A cysteine on a helix, with acidic residues on one side and a glutamine and phenylalanines nearby, marks the site on this target, a transcriptional regulator from Pseudomonadota. The binder is a nanobody that meets it with all three CDR loops. Every structure and binding effect here is computed rather than measured.

Target: MTELKSLLLSMPFDERECFAAQCGTSIGYLNKAMSKKQKLGPILCVRIEKFSQGKVTRKQLRKDDWQEIWPELLTTKA

Starting nanobody: QVQLVESGGGLVQAGDSLRLSCAASGRTSDIFAVAWFRQAPGKEREFVAAIRWYGGSTYYADSVRGRFTISKDNAKNTVNLRMNSLKSEDTAIYYCAARVFFIPSYGEKASDYDYWGQGTQVTVSS

Predicted starting complex, target first:
Amino acid sequence: MTELKSLLLSMPFDERECFAAQCGTSIGYLNKAMSKKQKLGPILCVRIEKFSQGKVTRKQLRKDDWQEIWPELLTTKA
Amino acid sequence: QVQLVESGGGLVQAGDSLRLSCAASGRTSDIFAVAWFRQAPGKEREFVAAIRWYGGSTYYADSVRGRFTISKDNAKNTVNLRMNSLKSEDTAIYYCAARVFFIPSYGEKASDYDYWGQGTQVTVSS
Repeated sequence: MTELKSLLLSMPFDERECFAAQCGTSIGYLNKAMSKKQKLGPILCVRIEKFSQGKVTRKQLRKDDWQEIWPELLTTKA
Repeated sequence: QVQLVESGGGLVQAGDSLRLSCAASGRTSDIFAVAWFRQAPGKEREFVAAIRWYGGSTYYADSVRGRFTISKDNAKNTVNLRMNSLKSEDTAIYYCAARVFFIPSYGEKASDYDYWGQGTQVTVSS
């Protein structure tokens, strides 16, 4: 989750909460998940990729199992 | 996938107040921020005010700060612009605009916004 942390730190603090709410979560949840190295749900990963314009990808958020969740990405250029 | 419809424009006298409304529909949960822009005859569109869709933070152009108030009605997915102490230089077509992406600025450029309404005319006579 290094990529997500870098994205959030690039934002002013009030923008981080707005971004999290747009993704359907909270900045508190994201901070906790990053601190505890918890996996984010697949839907949240898709939203983060979408609203970050690909700066943070769902592959990056689910490094160990993205292939099982999104097998269609195996045929797409990275 | 976001549609915006402005309403509430009209002819008023200097010193009057007017309230504009921007009704959002479609994928409104995707909205990051809504802004009002205005365009006077022969001029480029200029930023007026913006509100974040979530959290409700606001930002104003210097020319309207203290006179205009932007707010959001969450139940109606409507963004309002209350314009007090109107002046003749406030005469313009007012446009509502939405952006769905974070940007590292306040979003004061028209090019920052992908979804636009058709505009509502505000005319302030002296």

Numbering runs sequentially along each chain, with no antibody scheme. At the start, binder Phe32, Arg52 and Tyr54 surround target Cys18, while binder Asp30 and Phe101 lie against target Phe51. All edits are to the binder, and each design is compared with the template, the best design so far.

Under Phe101→Asn, the interface is predicted to become far weaker. In CDR3, the phenylalanine rests against target Phe51 and Gln53, and with asparagine the nanobody cannot be placed reliably. A short polar amide probably cannot replace the ring's broad surface.

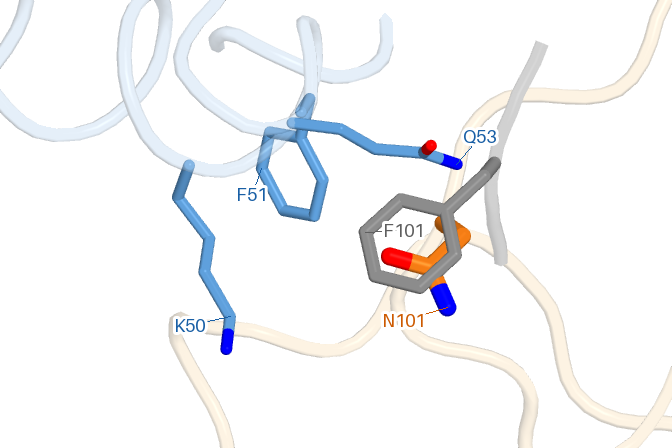
Phe101→Asn near target Lys50, Phe51 and Gln53, with the old side chain gray, the new one orange and target residues blue. In every panel, a dashed line is a polar contact in that particular model; the discussion ignores those that don't recur across predictions.

Arg52→Tyr, in CDR2, is computed to be affinity-enhancing. Arginine forms salt bridges with target Asp14 and Glu15. Tyrosine gives these up but lies against Asp14, Glu15 and Cys18 and hydrogen-bonds to Glu15. Binder Arg99 now pairs with target Glu15, and binder Ser57 and Val100 reach target Asp14 and Phe51, respectively. Fit may matter more here than charge. This design becomes the template.

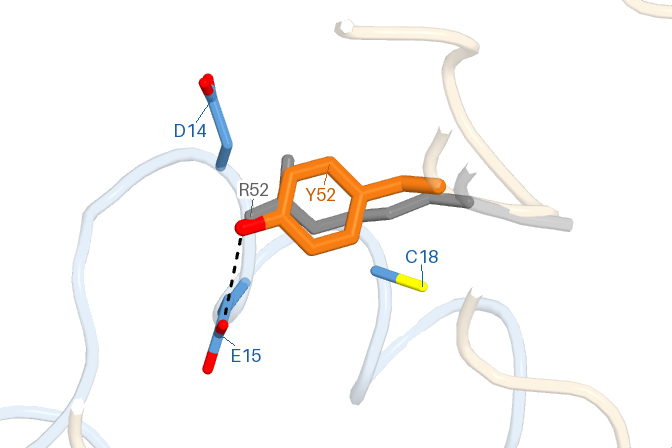
Arg52→Tyr beside target Asp14, Glu15 and Cys18.

What Phe101→Tyr and Ile103→Val do together is boost predicted binding. Tyrosine keeps the ring against target Phe51 and Gln53, while position 103 only grazes target Glu15 before and after. Binder Ser57 slips off target Asp14. These contacts do not explain the gain, and neither edit can be credited alone. Both enter the template.

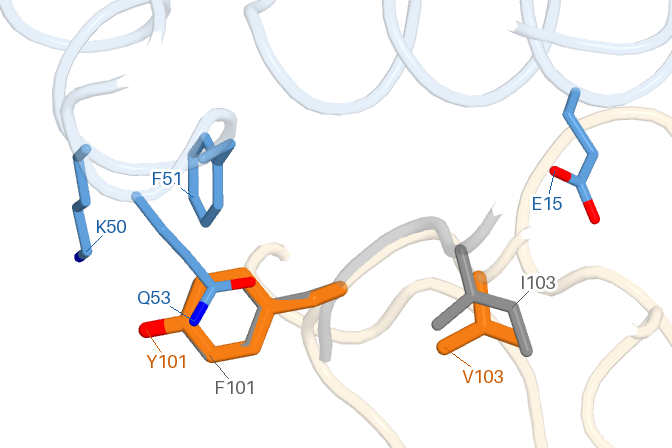
Phe101→Tyr and Ile103→Val with target Glu15, Lys50, Phe51 and Gln53.

The modelled outcome of Ile31→Pro is a loss of engagement. This CDR1 isoleucine only brushes target Gln22, and proline makes no lasting contact. However, neighbouring binder Asp30 loses its backbone hydrogen bond to target Gln22 and its salt bridge to Lys50, and binder Arg27 moves away from that lysine. Proline's restricted backbone probably reshapes the loop.

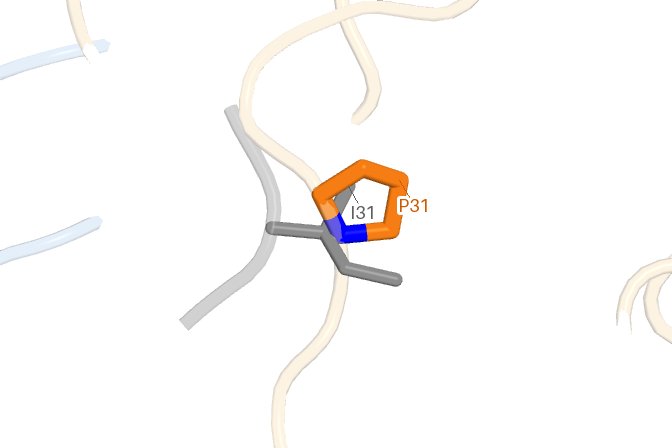
Ile31→Pro, with no target residue near enough to draw.

With Tyr101→Gln, the interface is expected to weaken. Glutamine still touches target Gln53 but leaves Phe51, as do binder Asp30 and Val100, and the salt bridge from Asp30 to target Lys50 goes too. Together with the asparagine result, this suggests that an aromatic ring at 101 steadies this whole side of the interface.

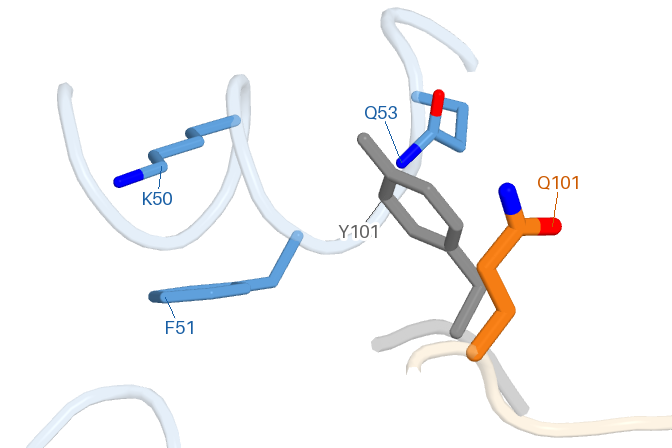
Tyr101→Gln near target Lys50, Phe51 and Gln53.

Tyr52→Asp rates as strongly affinity-reducing in the prediction. The template's tyrosine touches and hydrogen-bonds to target Glu15, whereas aspartate yields no dependable complex. A negative charge facing target Asp14 and Glu15 is probably repelled.

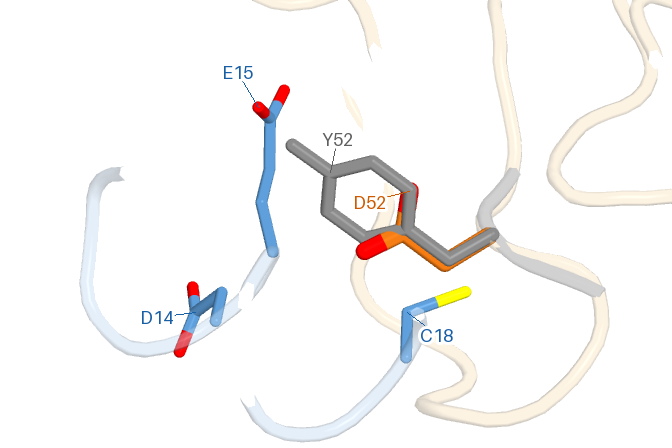
Tyr52→Asp laid onto the template's pose, beside target Asp14, Glu15 and Cys18.

What Tyr54→Gly does is sharply reduce predicted binding. This CDR2 ring covers target Cys18, Ala21 and Gln22, and without it the model finds no convincing placement. Glycine removes the side chain and loosens the backbone, and either could contribute.

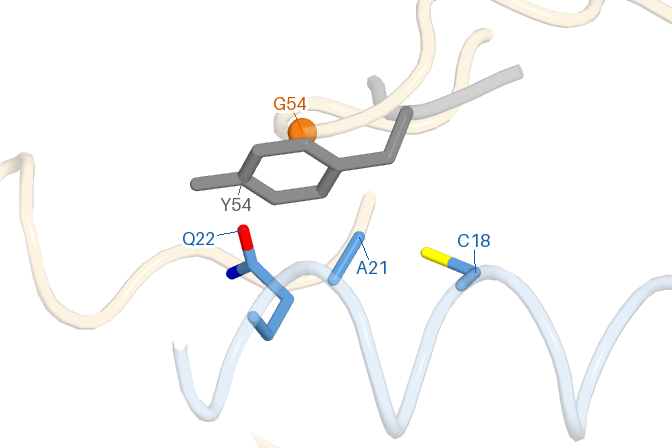
Tyr54→Gly next to target Cys18, Ala21 and Gln22.

The computed outcome of Asp30→Leu with Tyr54→Arg is a large loss. Leucine cannot keep the aspartate's salt bridge to target Lys50, and arginine puts a flexible, charged chain where a ring covers target Cys18, Ala21 and Gln22. No reliable complex emerges, and the two effects cannot be separated.

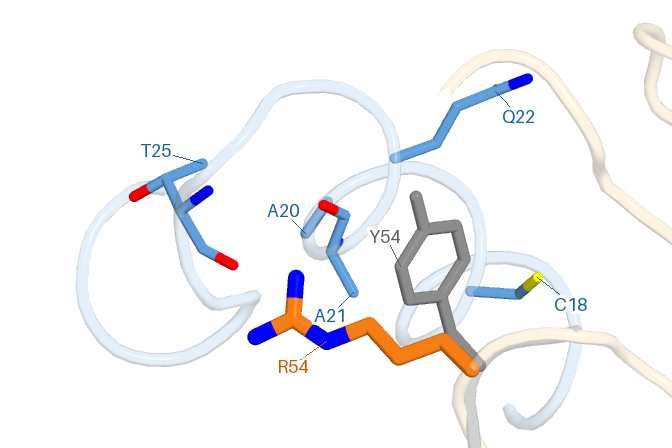
Tyr54→Arg laid onto the template's pose, near target Cys18, Ala21 and Gln22.

Under Phe32→Tyr, the modelled interface becomes weaker. The CDR1 phenylalanine sits against target Glu15, Cys18 and Phe19. Tyrosine touches Cys18, Phe19 and Gln22 and hydrogen-bonds to the side chain and backbone of Glu15. Meanwhile, binder Tyr54 leaves target Cys18 and binder Phe102 leaves target Leu7. Accommodating the hydroxyl seems to cost more in nearby packing than its hydrogen bonds return.

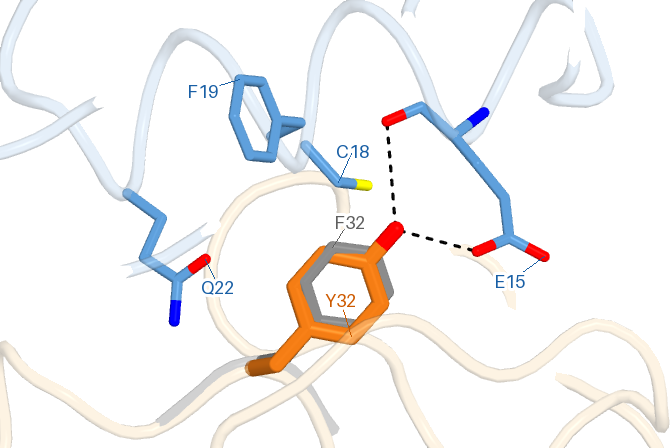
Phe32→Tyr among target Glu15, Cys18, Phe19 and Gln22.

Asp30→Thr is predicted to be strongly affinity-reducing. The backbone hydrogen bond to target Gln22 survives, but the salt bridge to Lys50 and the contact with Phe51 disappear. Binder Val100 also leaves target Phe51. Binder Arg27 no longer sits near the like charge of target Lys50, but any relief appears too small to make up for the missing aspartate.

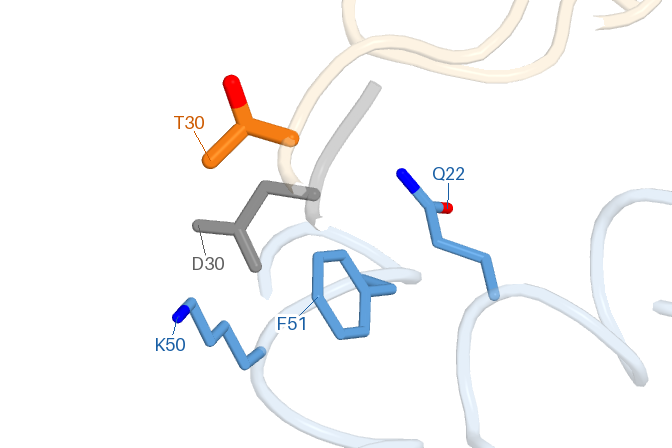
Asp30→Thr with target Gln22, Lys50 and Phe51.

What Ala33→Ser does, basically, is leave predicted binding as it is. Neither residue holds a contact with the target from this CDR1 position, so the added hydroxyl has no evident partner there. The template keeps alanine.

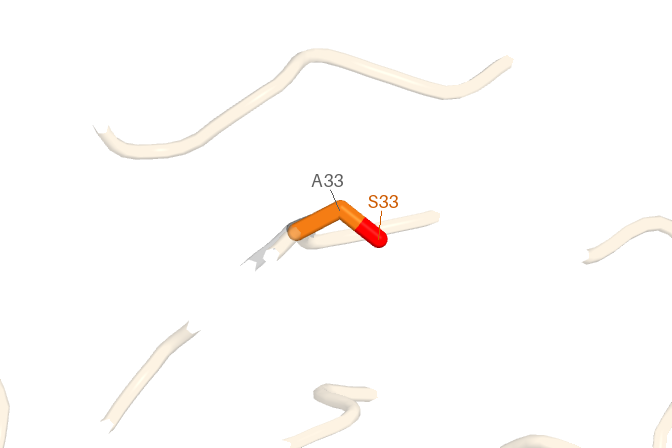
Ala33→Ser, with no target residue within drawing range.

The expected outcome of Tyr54→Asp is a large loss of engagement. The ring over target Cys18, Ala21 and Gln22 gives way to a short carboxylate, and the nanobody's position becomes uncertain. As with glycine, the likely problem is poor coverage of this partly nonpolar helix face.

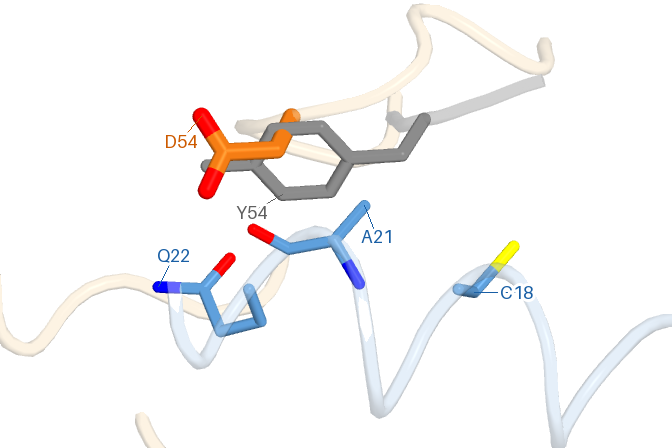
Tyr54→Asp beside target Cys18, Ala21 and Gln22.

Under Tyr52→Leu, the interface is predicted to become far stronger. In the current template, tyrosine engages only target Glu15. Leucine gives up the hydrogen bond there but fits against Asp14, Glu15 and Cys18, and binder Ser57 now touches and hydrogen-bonds to target Asp14. Acidic residues have nonpolar carbons too, and a compact hydrophobic side chain may cover these while letting CDR2 settle closer. Leucine goes into the template.

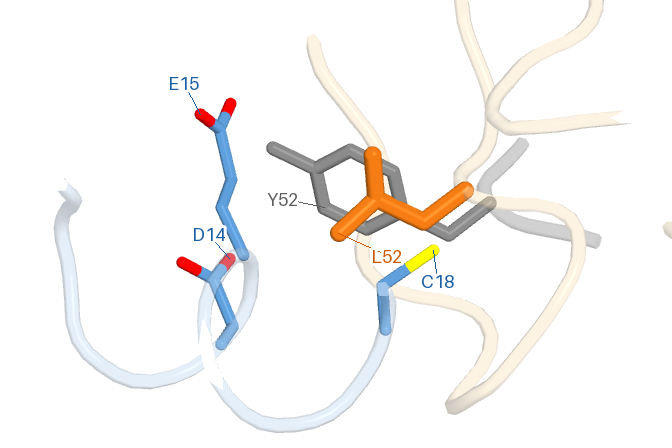
Tyr52→Leu with target Asp14, Glu15 and Cys18.

Leu52→Gln is computed to be affinity-reducing. Glutamine hydrogen-bonds to target Asp14 and still touches Cys18, but lacks leucine's packing against Asp14 and Glu15. Binder Ser57 also stops resting against target Asp14, although binder Tyr106 gains contact with target Glu15. A polar tip appears to suit this spot less than a nonpolar one of similar size.

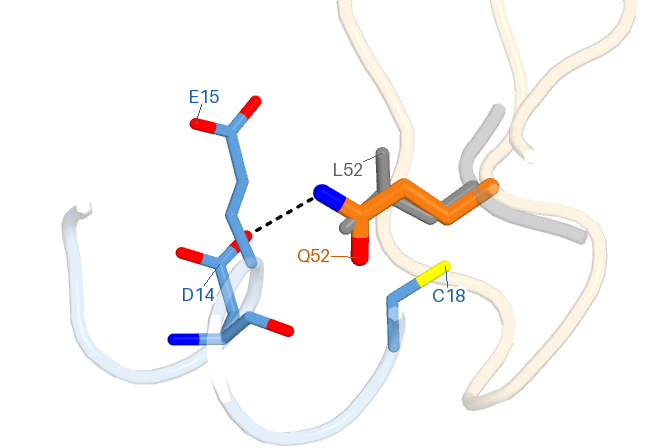
Leu52→Gln near target Asp14, Glu15 and Cys18.

What Leu52→Arg does, in restoring the starting residue, is greatly reduce predicted binding. The salt bridges to target Asp14 and Glu15 return and the Cys18 contact stays. Close packing against the acidic pair is lost, however, including that of binder Ser57 against target Asp14. Complementary charge apparently cannot replace leucine's fit, perhaps because burying charged groups strips them of water.

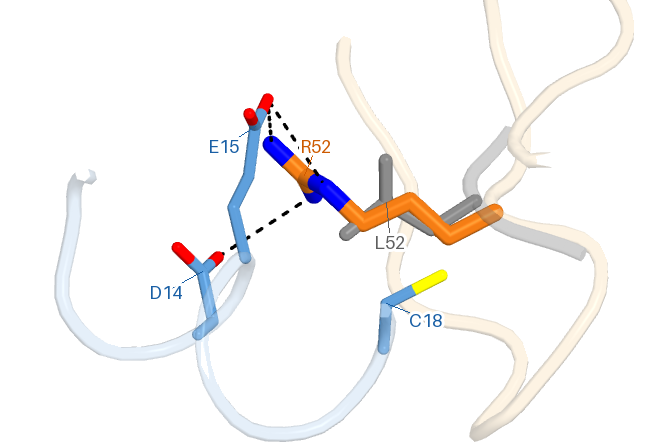
Leu52→Arg facing target Asp14, Glu15 and Cys18.

The modelled outcome of Gly56→Ser is essentially no change. Neither residue makes a persistent target contact, and CDR2 seems to have room for a small side chain here. Glycine stays in the template.

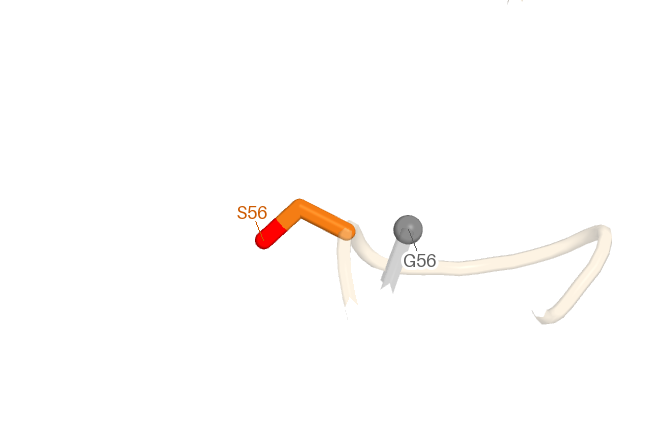
Gly56→Ser, with no target residue close enough to show.

With Tyr59→Val, the interface is expected to be about as strong as before. The tyrosine hydrogen-bonds to target Asp14, while valine has no stable contact. That bond appears dispensable, possibly because binder Ser57 also bonds to the same aspartate. The template retains tyrosine.

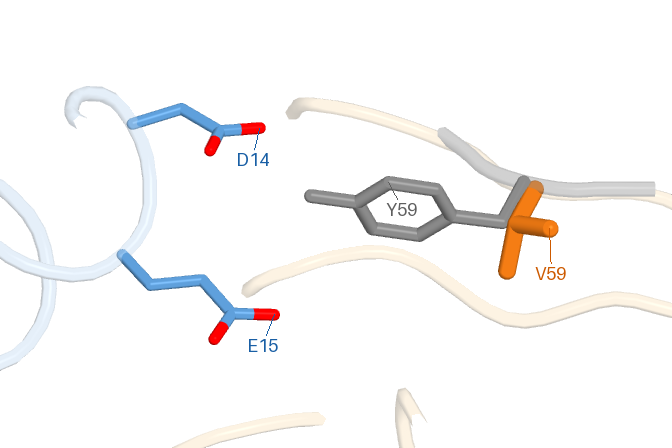
Tyr59→Val near target Asp14 and Glu15.

Phe32→Trp comes out of the prediction as strongly affinity-reducing. Tryptophan keeps contact with target Glu15, Cys18 and Phe19 but loses Gln22. Binder Leu52 comes away from target Asp14 and Cys18, and binder Ser57 loses its hydrogen bond to Asp14. As with tyrosine, a larger side chain at 32 seems to displace the adjacent CDR2.

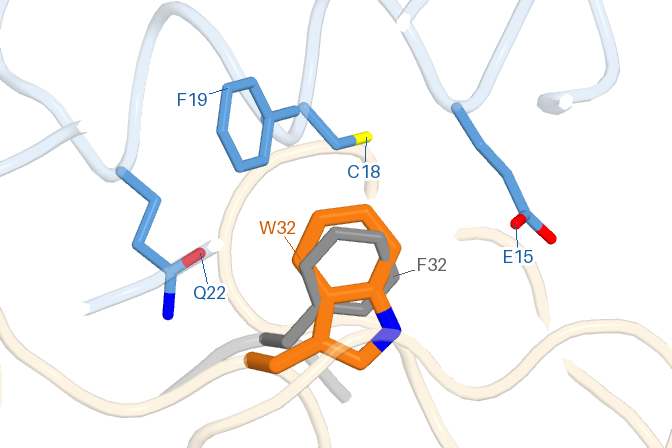
Phe32→Trp among target Glu15, Cys18, Phe19 and Gln22.

Together, Tyr54→Lys and Phe102→Ile greatly reduce predicted binding. Lysine reaches target Cys18 and Ala21 but misses the tyrosine's contact with Gln22. In CDR3, isoleucine stays against target Met11 and trades Glu15 for Leu7. The loss agrees with the other replacements of Tyr54, but it cannot be assigned to either edit.

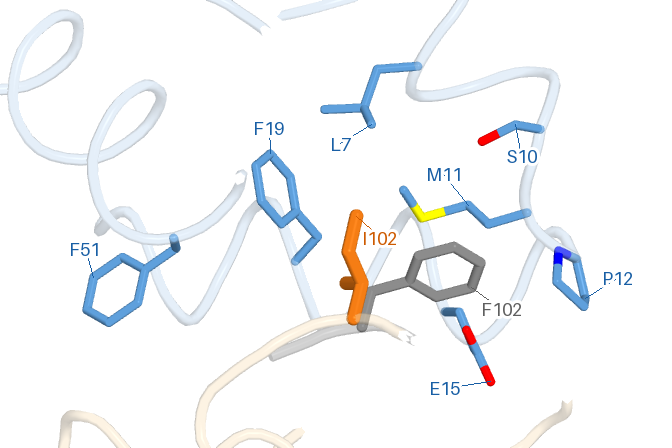
Phe102→Ile with nearby target residues, including Leu7, Met11 and Glu15.

The best design overall carries Arg52→Leu, reached by way of tyrosine, along with Phe101→Tyr and Ile103→Val. It is predicted to bind far better than the starting nanobody, and its interface is modelled with confidence.

Final nanobody: QVQLVESGGGLVQAGDSLRLSCAASGRTSDIFAVAWFRQAPGKEREFVAAILWYGGSTYYADSVRGRFTISKDNAKNTVNLRMNSLKSEDTAIYYCAARVYFVPSYGEKASDYDYWGQGTQVTVSS

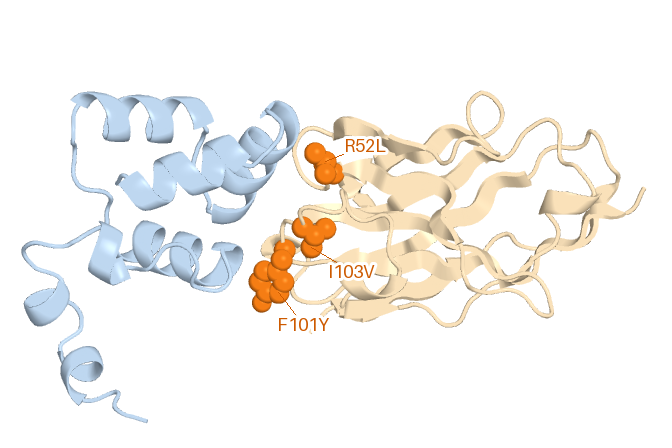
The final complex, with the target pale blue, the binder pale orange and side chains that differ from the start as orange spheres.

The predictions favor a binder that fits nonpolar side chains closely around target Cys18. At binder position 52, leucine does best despite the acidic neighbours, and it comes with a hydrogen bond from binder Ser57 to target Asp14. Position 32 prefers phenylalanine to either larger aromatic, and position 54 prefers tyrosine lying across target Cys18, Ala21 and Gln22. On the other side of the site, the models favor binder Asp30 paired with target Lys50 and an aromatic ring at 101 against target Phe51. Binder positions 33, 56 and 59 tolerate the edits tried without gaining from them.

The predictions argue against charged residues or glutamine at 52, extra bulk at 32, glycine or aspartate at 54, amides at 101, proline at 31 and removal of the carboxylate at 30. On this target, they do not reward a new hydrogen bond or salt bridge that comes at the cost of close packing.